An isoleucine on a helix of the target lay at the center of this site, ringed by hydrophobic side chains from the binder, a nanobody. The target was the small subunit of a P27 family phage terminase from Bacillota, or possibly one domain of it. None of these designs was made or assayed, so every structure and outcome here was computed.

Target sequence: MLTDKKITIRTNKIRNETIEKMRSLGVYREEFAIPIQRYADMRMQYDILCKTWRETGCKVTEKYTNKAGATNVRKAPLYLSMENLRRELIEMENLFGLTPKGLKAIKSKGLEQGKKSALGEALEKLEHKS

Starting nanobody: QVQLQESGGGSVQAGGSLRLSCVASGSTGSIIFMDWYRQAPGKQRELVAGIFNNGRIIYGDFVKGRFTISRDNAKNTVYLQMDSLKPEDTAVYYCAALVAEDDGDLRRYWGHGTQVTVSS

The predicted pose of the binder on its target:
């Protein structure tokens, strides 16, 4: 807020942990750096909202009185913000292969890093003929 | 390690405006979120507004359109502009700062509060 240093350190920890998990699954590529940074930023904001939500009574709904005096019920603004971020975070986690669904999708398309086809290996041998 | 000092409270008539200020001091480099709460007698403390380091704002249940949170990083200060005040806005208003601790946990520090009284 008054400085970005501590939030940057915590956000970088999330980013690096995300990268390490994706590398261990064979799904990391340098082209994902920007999406991964965005994911880490959003996860940091989500953690802040969850902490605030727990401290303010875990409200999911609120009473709302319109100008005519009628009382209605709506989602609390804080909960709505958390819900939107959660949805976006799950979607990015799927894209990163960090869920069973996302990992299966990456493996079914042969997008794992380091995987080689029999044809690719044959072409490499032809390139190295003496 | 973070101290917060509110100011700007007082008495006003309904329809009036007040601007609350919260100055942070101490280990302010660890602050990742600042927010305002209020508590009326016999009621639970409730979120009024909060602001992230990147300037994103959240507002509590009832205040969108009447209250505005802002900040001045050069002065380590967060403001709450309260317009169109109503008697039900009468409460003690507290500033808070959420701090990222070295162990990765988040801890909230509180100011002493400032009284806002809105008369009909």
């Amino acid at each position: 807020m008054l400085t970005d240093k501590k939030i940057t350190i915590r956000t970088n920890k999330i980013r690096n942990e995300t990268i390490e998990k994706m590398r261990s699954l064979g799904v990391y590529r340098e082209e994902f750096a920007i999406p991964i940074q965005r994911y880490a930023d959003m996860r940091m904001q989500y953690d802040i909202l969850c902490k605030t939500w727990r401290e303010t009574g875990c409200k999911v709904t609120e009473k709302y009185t319109n100008k005519a005096g009628a009382t209605n019920v709506r989602k609390a603004p804080l909960y709505l913000s958390m819900e939107n971020l959660r949805r976006e975070l799950i979607e990015m986690e799927n894209l990163f292969g960090l869920t069973p669904k996302g990992l299966k999708a990456i493996k079914s398309k042969g997008l794992e890093q380091g995987k080689k086809s029999a044809l690719g290996e044959a072409l490499e041998k032809l390139e190295h003929k003496s | 390690q973070v101290q917060l000092q509110e100011s700007g409270g007082g008495s006003v008539q309904a329809g009036g405006s007040l601007r609350l200020s919260c100055v942070a001091s101490g280990s302010t480099g660890s602050i990742i979120f600042m927010d305002w709460y209020r508590q009326a007698p016999g009621k639970q403390r409730e979120l009024v507004a909060g602001i992230f380091n990147n300037g994103r704002i959240i507002y509590g249940d009832f205040v969108k359109g009447r209250f505005t949170i802002s900040r001045d990083n050069a002065k380590n200060t967060v403001y709450l502009q309260m317009d169109s005040l109503k008697p039900e806005d009468t409460a003690v208003y507290y500033c808070a700062a959420l701090v990222a601790e070295d162990d990765g946990d988040l801890r909230r520090y509180w100011g002493h509060g400032t009284q806002v009284t809105v008369s009909s």

Residues are numbered sequentially along each chain, without an antibody scheme. The central isoleucine was Ile48, which met the binder's Ile32 and Phe33 (CDR1), Phe52 (CDR2) and Leu98 (CDR3). CDR3 also reached the target's charged Lys6, Arg10, Lys51 and Glu55. Each step edited the incumbent, the best nanobody so far.

Step 1, Gly104→Arg in CDR3, left predicted binding about the same. The glycine's backbone had hydrogen-bonded to target Arg10, which the arginine only grazed. The binder's Asp103 took over that bond, perhaps compensating, while its Asp102 lost a salt bridge to target Lys6. The starting design stayed.

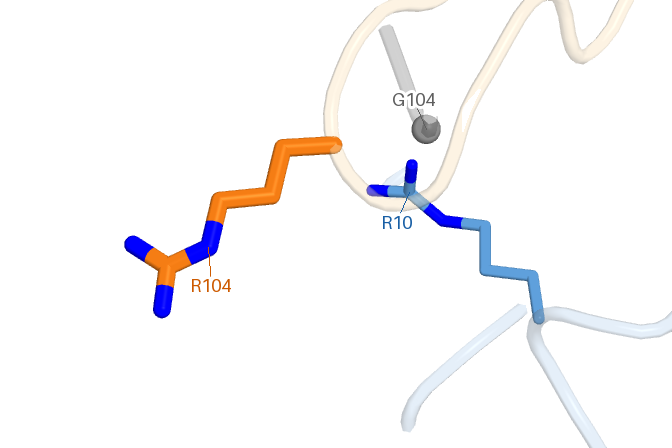
Gly104→Arg beside target Arg10, with the old side chain gray, the new one orange and target residues blue. In every panel, a dashed line is a polar contact in that particular model; the description keeps to bonds found in a majority of the models.

Step 2 was Phe52→His in CDR2, and its predicted effect was strongly negative. The phenylalanine had rested on target Gln45, Ile48 and Leu49. The variant could not be placed reliably, but a smaller, more polar ring probably suited this largely hydrophobic patch poorly.

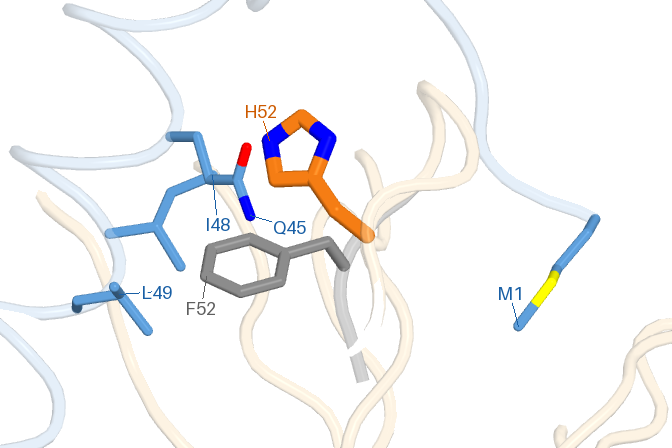
Phe52→His with target Gln45, Ile48 and Leu49.

In step 3, Asn53→Arg in CDR2 made the nanobody more likely to bind, by the model, and became the incumbent. Both side chains packed against target Ile7, which arginine's longer aliphatic stem may have covered better. Elsewhere, the binder's Ser30 gained a hydrogen bond to target Asp4, and its Met34 and Arg71 left target Met1.

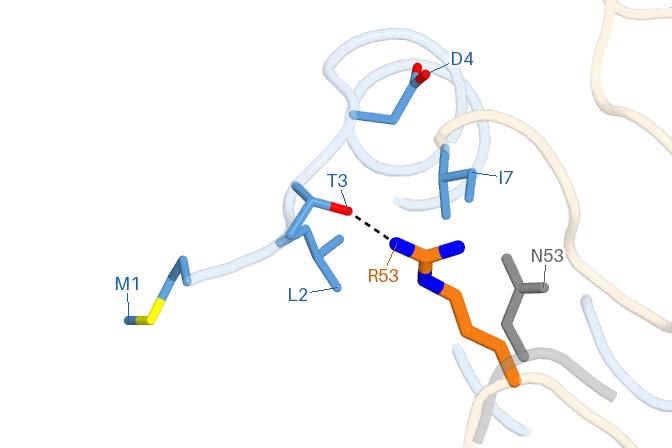
Asn53→Arg with target Leu2, Asp4 and Ile7.

Phe33→Tyr in CDR1, step 4, had a large negative predicted effect. The phenylalanine had lain against target Ile48, and the variant yielded no trustworthy complex. The added hydroxyl may have lacked room or a polar partner.

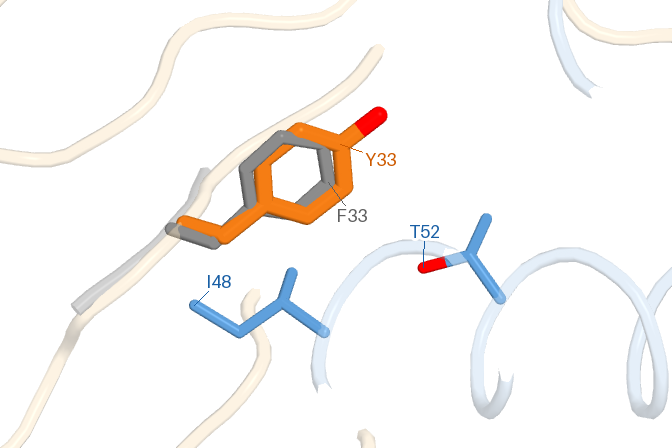
Phe33→Tyr with target Ile48 and Thr52.

Step 5 tried Ile32→Leu in CDR1, with a positive predicted effect, and the edit was kept. Both isomers touched target Ile7, Met44 and Ile48, and the bond from binder Ser30 to target Asp4 disappeared. These contacts did not explain the gain.

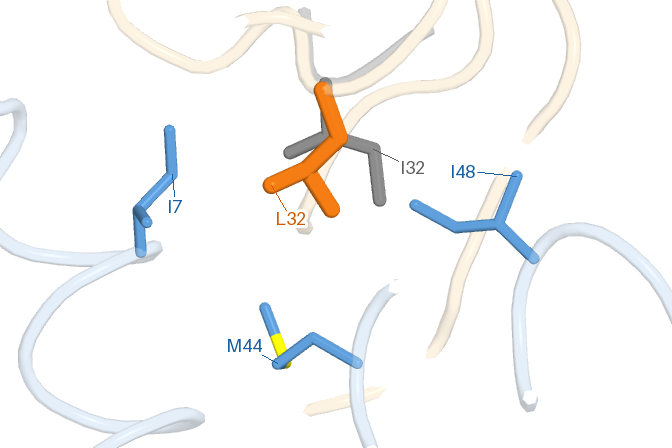
Ile32→Leu with target Ile7, Met44 and Ile48.

With Gly104→Tyr in step 6, the nanobody was far less likely to bind, by the model. The backbone bond to target Arg10 survived, binder Asp103 added another, and the ring settled against target Lys13. Nothing in those contacts accounted for the drop, and the glycine stayed.

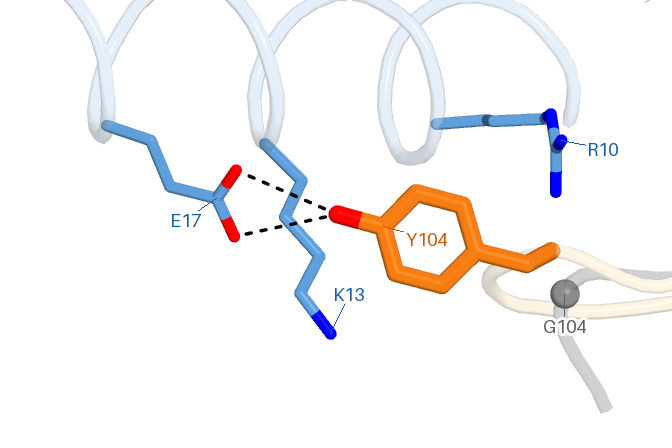
Gly104→Tyr with target Arg10, Lys13 and Glu17, the old binder laid onto the new pose.

For step 7, Ala100→Val in CDR3, the predicted effect was positive, giving a new incumbent. Alanine had touched target Lys6 and Ile7; valine also reached Arg10, plausibly filling space beside the nonpolar stems of the basic residues. Binder Arg53 gained a hydrogen bond to the backbone of target Leu2. Meanwhile, binder Asn54 lost its bond to target Gln45, and binder Leu106 slipped off Ile48.

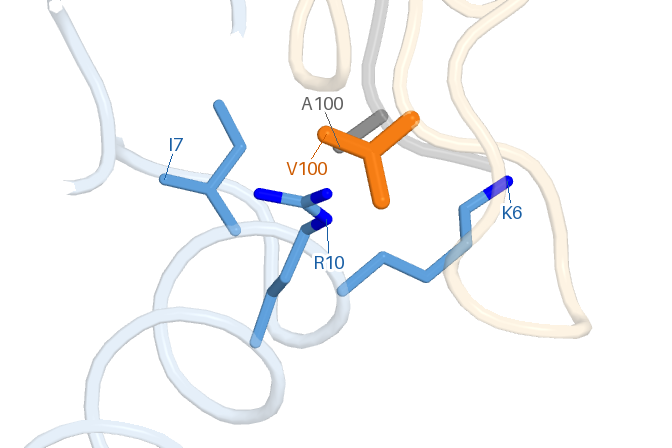
Ala100→Val with target Lys6, Ile7 and Arg10.

Step 8 combined Phe33→Ile + Arg108→Asn, and the predicted effect was sharply negative. It removed both the ring on target Ile48 and the CDR3 arginine that had hydrogen-bonded to target Thr52 and formed a salt bridge with Glu55. No dependable pose emerged, and this step could not divide the blame.

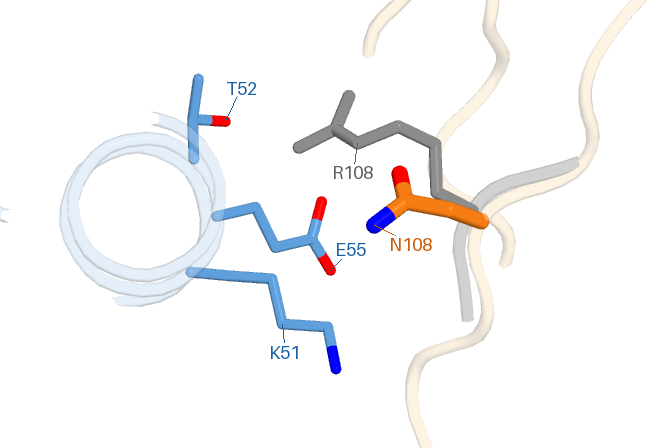
Arg108→Asn with target Lys51, Thr52 and Glu55, the variant laid onto the earlier design's pose.

Ser30→Gln + Arg53→Tyr, step 9, left the nanobody less likely to bind, by the model. In CDR1, the glutamine kept serine's contact with target Asp4 and added Lys6. The tyrosine spread from target Ile7 to Met44 and Ile48 but gave up arginine's bond to the Leu2 backbone. Binder Val100 and Leu106 lost packing on target Ile7 and Arg10, respectively, and binder Glu46 neared the like-charged target Glu62. Those costs may have outweighed the new packing.

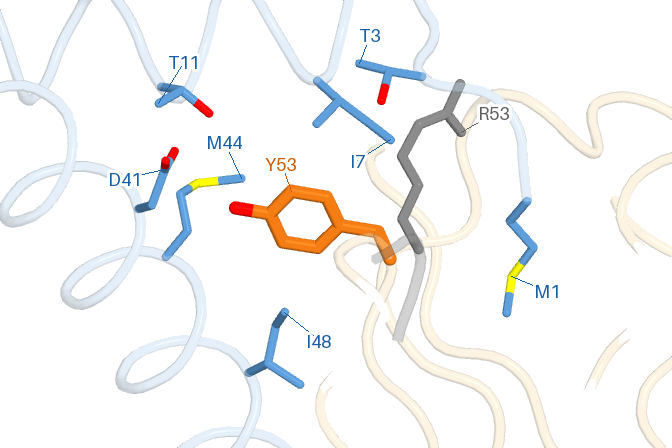
Arg53→Tyr with target Ile7, Met44 and Ile48.

Step 10 paired Tyr59→Lys + Leu98→Ile to positive predicted effect, and both edits entered the incumbent. Position 59, in CDR2, only brushed the target, at Pro77 before and at Pro77 and Leu78 after. Ile98 kept leucine's contact with target Ile48 but dropped Lys51, and binder Asn54 regained its bond to target Gln45. Neither edit could be credited alone.

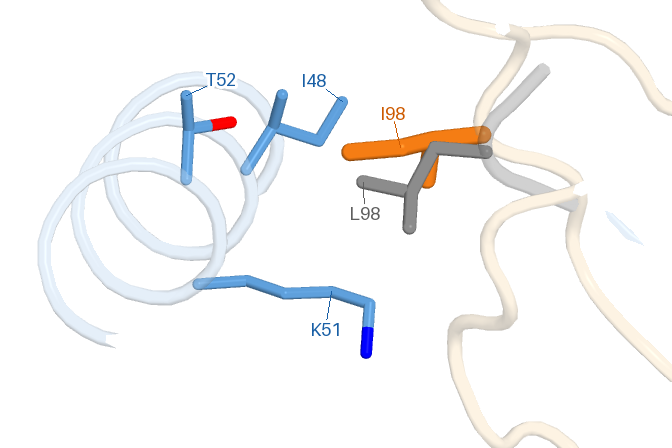
Leu98→Ile with target Ile48, Lys51 and Thr52.

The predicted effect of step 11, Gly29→Asn in CDR1, was neutral. Glycine had skimmed target Thr3, Asp4 and Ile7, whereas asparagine packed on Asp4. Contact at this rim apparently added little, and the edit was not kept.

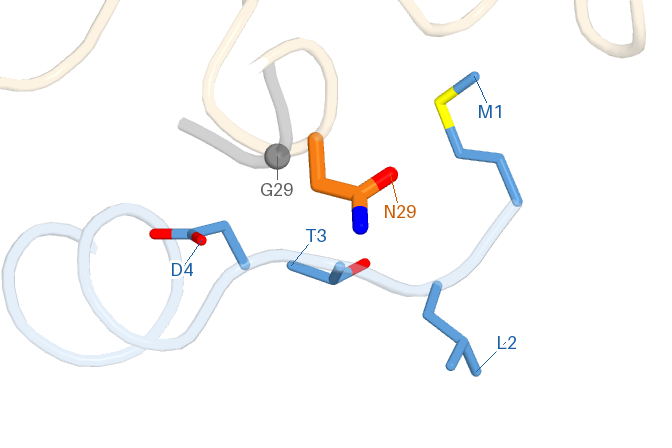
Gly29→Asn with target Thr3 and Asp4.

Step 12 made Arg108→Asn alone, and the nanobody became much less likely to bind, by the model. Asparagine still touched target Glu55, but the salt bridge and the hydrogen bond to Thr52 were gone, as was the bond from binder Asn54 to target Gln45. A short, neutral amide seemingly could not replace arginine's reach and charge. This edit could by itself have accounted for step 8.

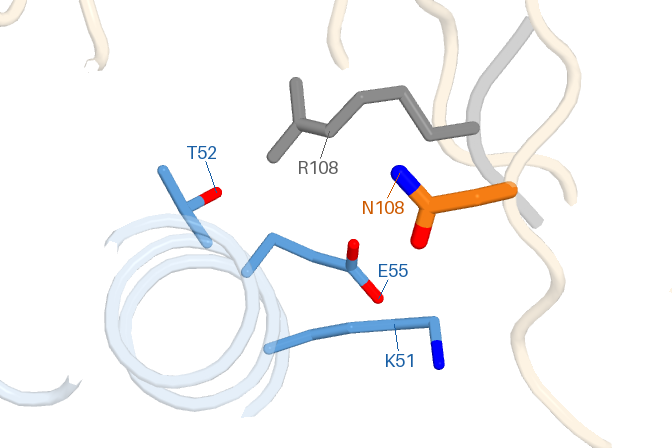
Arg108→Asn with target Lys51, Thr52 and Glu55.

Asn54→Gln + Ile98→Val, in step 13, made no clear difference to predicted binding, so the incumbent stood. The longer CDR2 amide lost the hydrogen bond to target Gln45, while valine stayed on target Ile48. That bond looked dispensable, unless the edits offset each other.

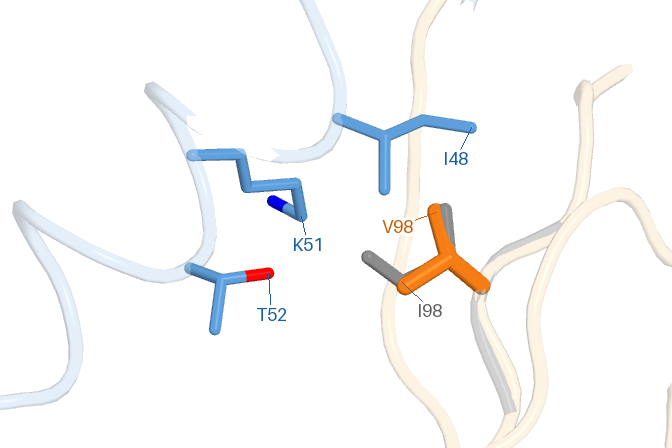
Ile98→Val with target Ile48, Lys51 and Thr52.

In step 14, Ser30→Thr + Arg108→Ala had a heavily negative predicted effect. The serine had made only glancing contact with target Lys6 and Ile7, whereas the arginine had held Thr52 and Glu55. The variant's placement was uncertain, but step 12 made the missing arginine the likelier cause.

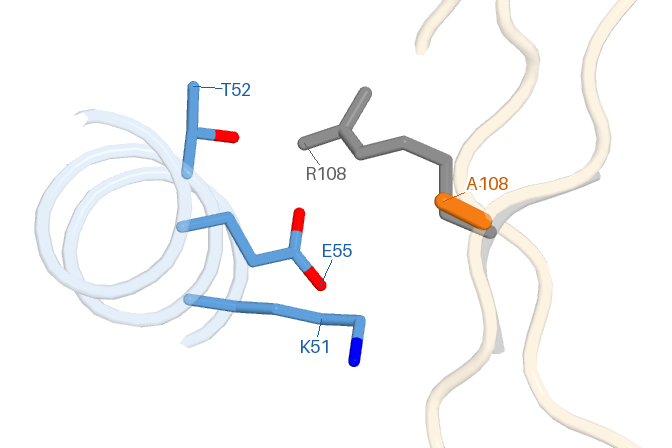
Arg108→Ala with target Lys51, Thr52 and Glu55, the variant laid onto the earlier design's pose.

Step 15 returned to Gly104→Tyr, with a roughly neutral predicted effect, and it was not adopted. The backbone bond to target Arg10 persisted, and the ring lay on target Lys6 and Ile9 rather than Lys13. The binder had acquired Val100, Lys59 and Ile98 since step 6, so the cost of this tyrosine may have depended on its surroundings.

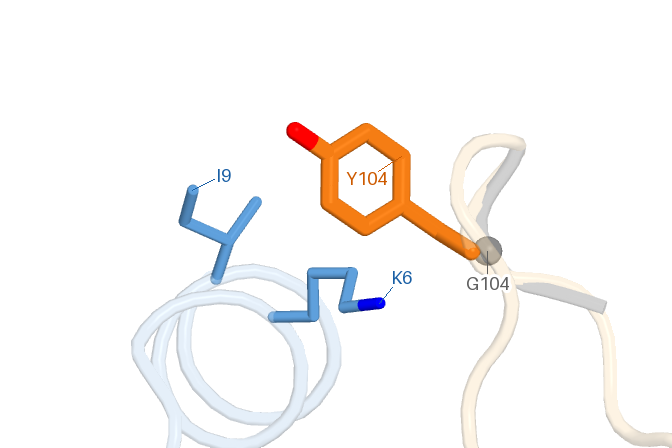
Gly104→Tyr with target Lys6 and Ile9.

Val100→Phe, step 16, made binding far less likely, by the model. The ring still met target Lys6 and Arg10 but lost Ile7, and binder Leu106 came off Arg10. Together with step 7, this suggested a space that alanine underfilled and phenylalanine overfilled.

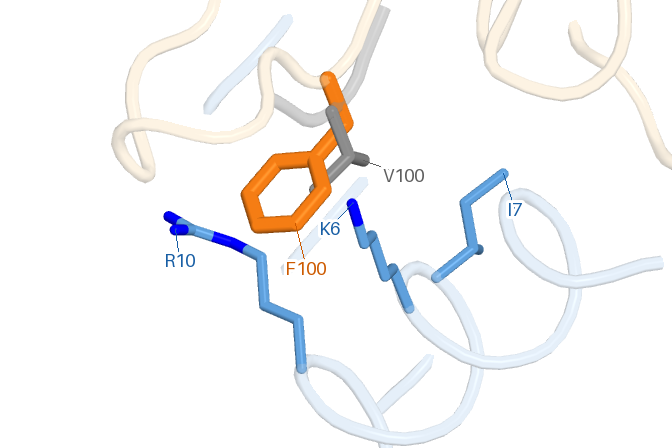
Val100→Phe with target Lys6, Ile7 and Arg10.

Step 17 introduced Phe33→Ser, whose predicted effect was negative. Serine scarcely reached target Ile48, where the ring had packed. The penalty was milder than tyrosine's in step 4, on an earlier incumbent, hinting that a gap here cost less than an ill-fitting polar ring.

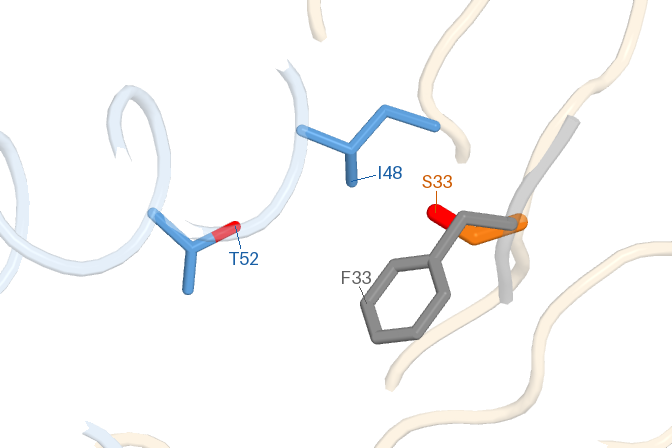
Phe33→Ser with target Ile48 and Thr52.

With Leu32→Ala + Arg107→Ala in step 18, predicted binding was essentially unchanged, and the incumbent remained. Ala32 lost target Met44 and only grazed Ile7 and Ile48. Position 107, in CDR3, hardly touched target Lys51 either way, while binder Arg108 added packing on target Glu55. Either leucine's bulk mattered little or the other changes made up for it.

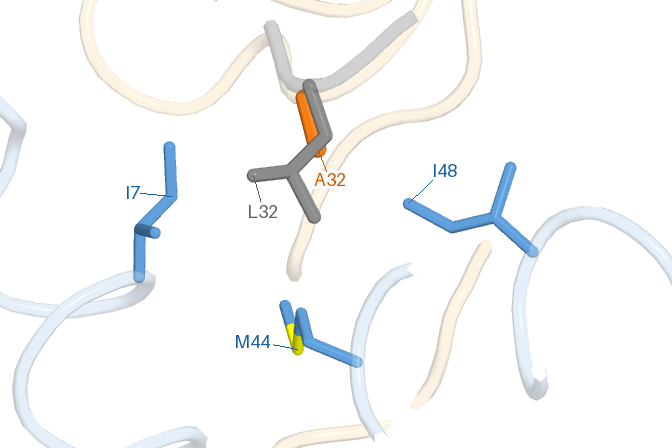
Leu32→Ala with target Ile7, Met44 and Ile48.

The best design came from step 10 and carried Ile32→Leu + Asn53→Arg + Tyr59→Lys + Leu98→Ile + Ala100→Val. It was far more likely to bind than the starting nanobody, by the model, and its interface was predicted with confidence.

Final nanobody: QVQLQESGGGSVQAGGSLRLSCVASGSTGSILFMDWYRQAPGKQRELVAGIFRNGRIIKGDFVKGRFTISRDNAKNTVYLQMDSLKPEDTAVYYCAAIVVEDDGDLRRYWGHGTQVTVSS

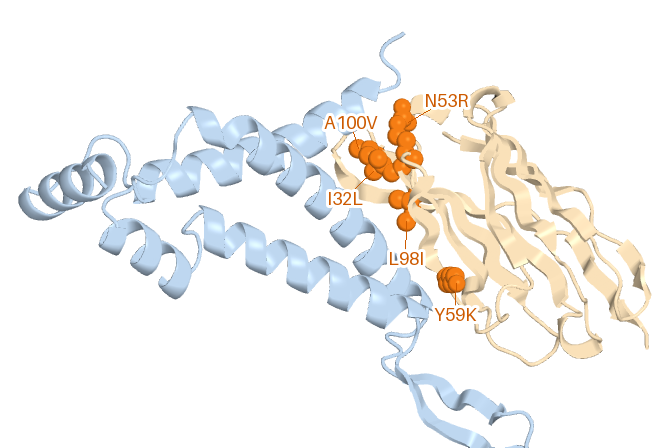
The final complex, with the target pale blue, the binder pale orange and side chains that differ from the start as orange spheres.

Overall, the predictions favored hydrophobic cover for target Ile48 and Leu49, secured by a charge pair nearby. On the binder, that meant phenylalanine at 33 and 52, an aliphatic residue at 98, and arginine at 108 to engage target Thr52 and Glu55. Around target Ile7, they favored valine at binder position 100, arginine over asparagine at 53, and leucine over isoleucine at 32, although alanine there was tolerated in a paired edit. They argued against polar replacements for either phenylalanine, a short neutral residue at 108 and a large ring at 100. Larger side chains at binder positions 29 and 104 brought no predicted gain, so glycine sufficed at both.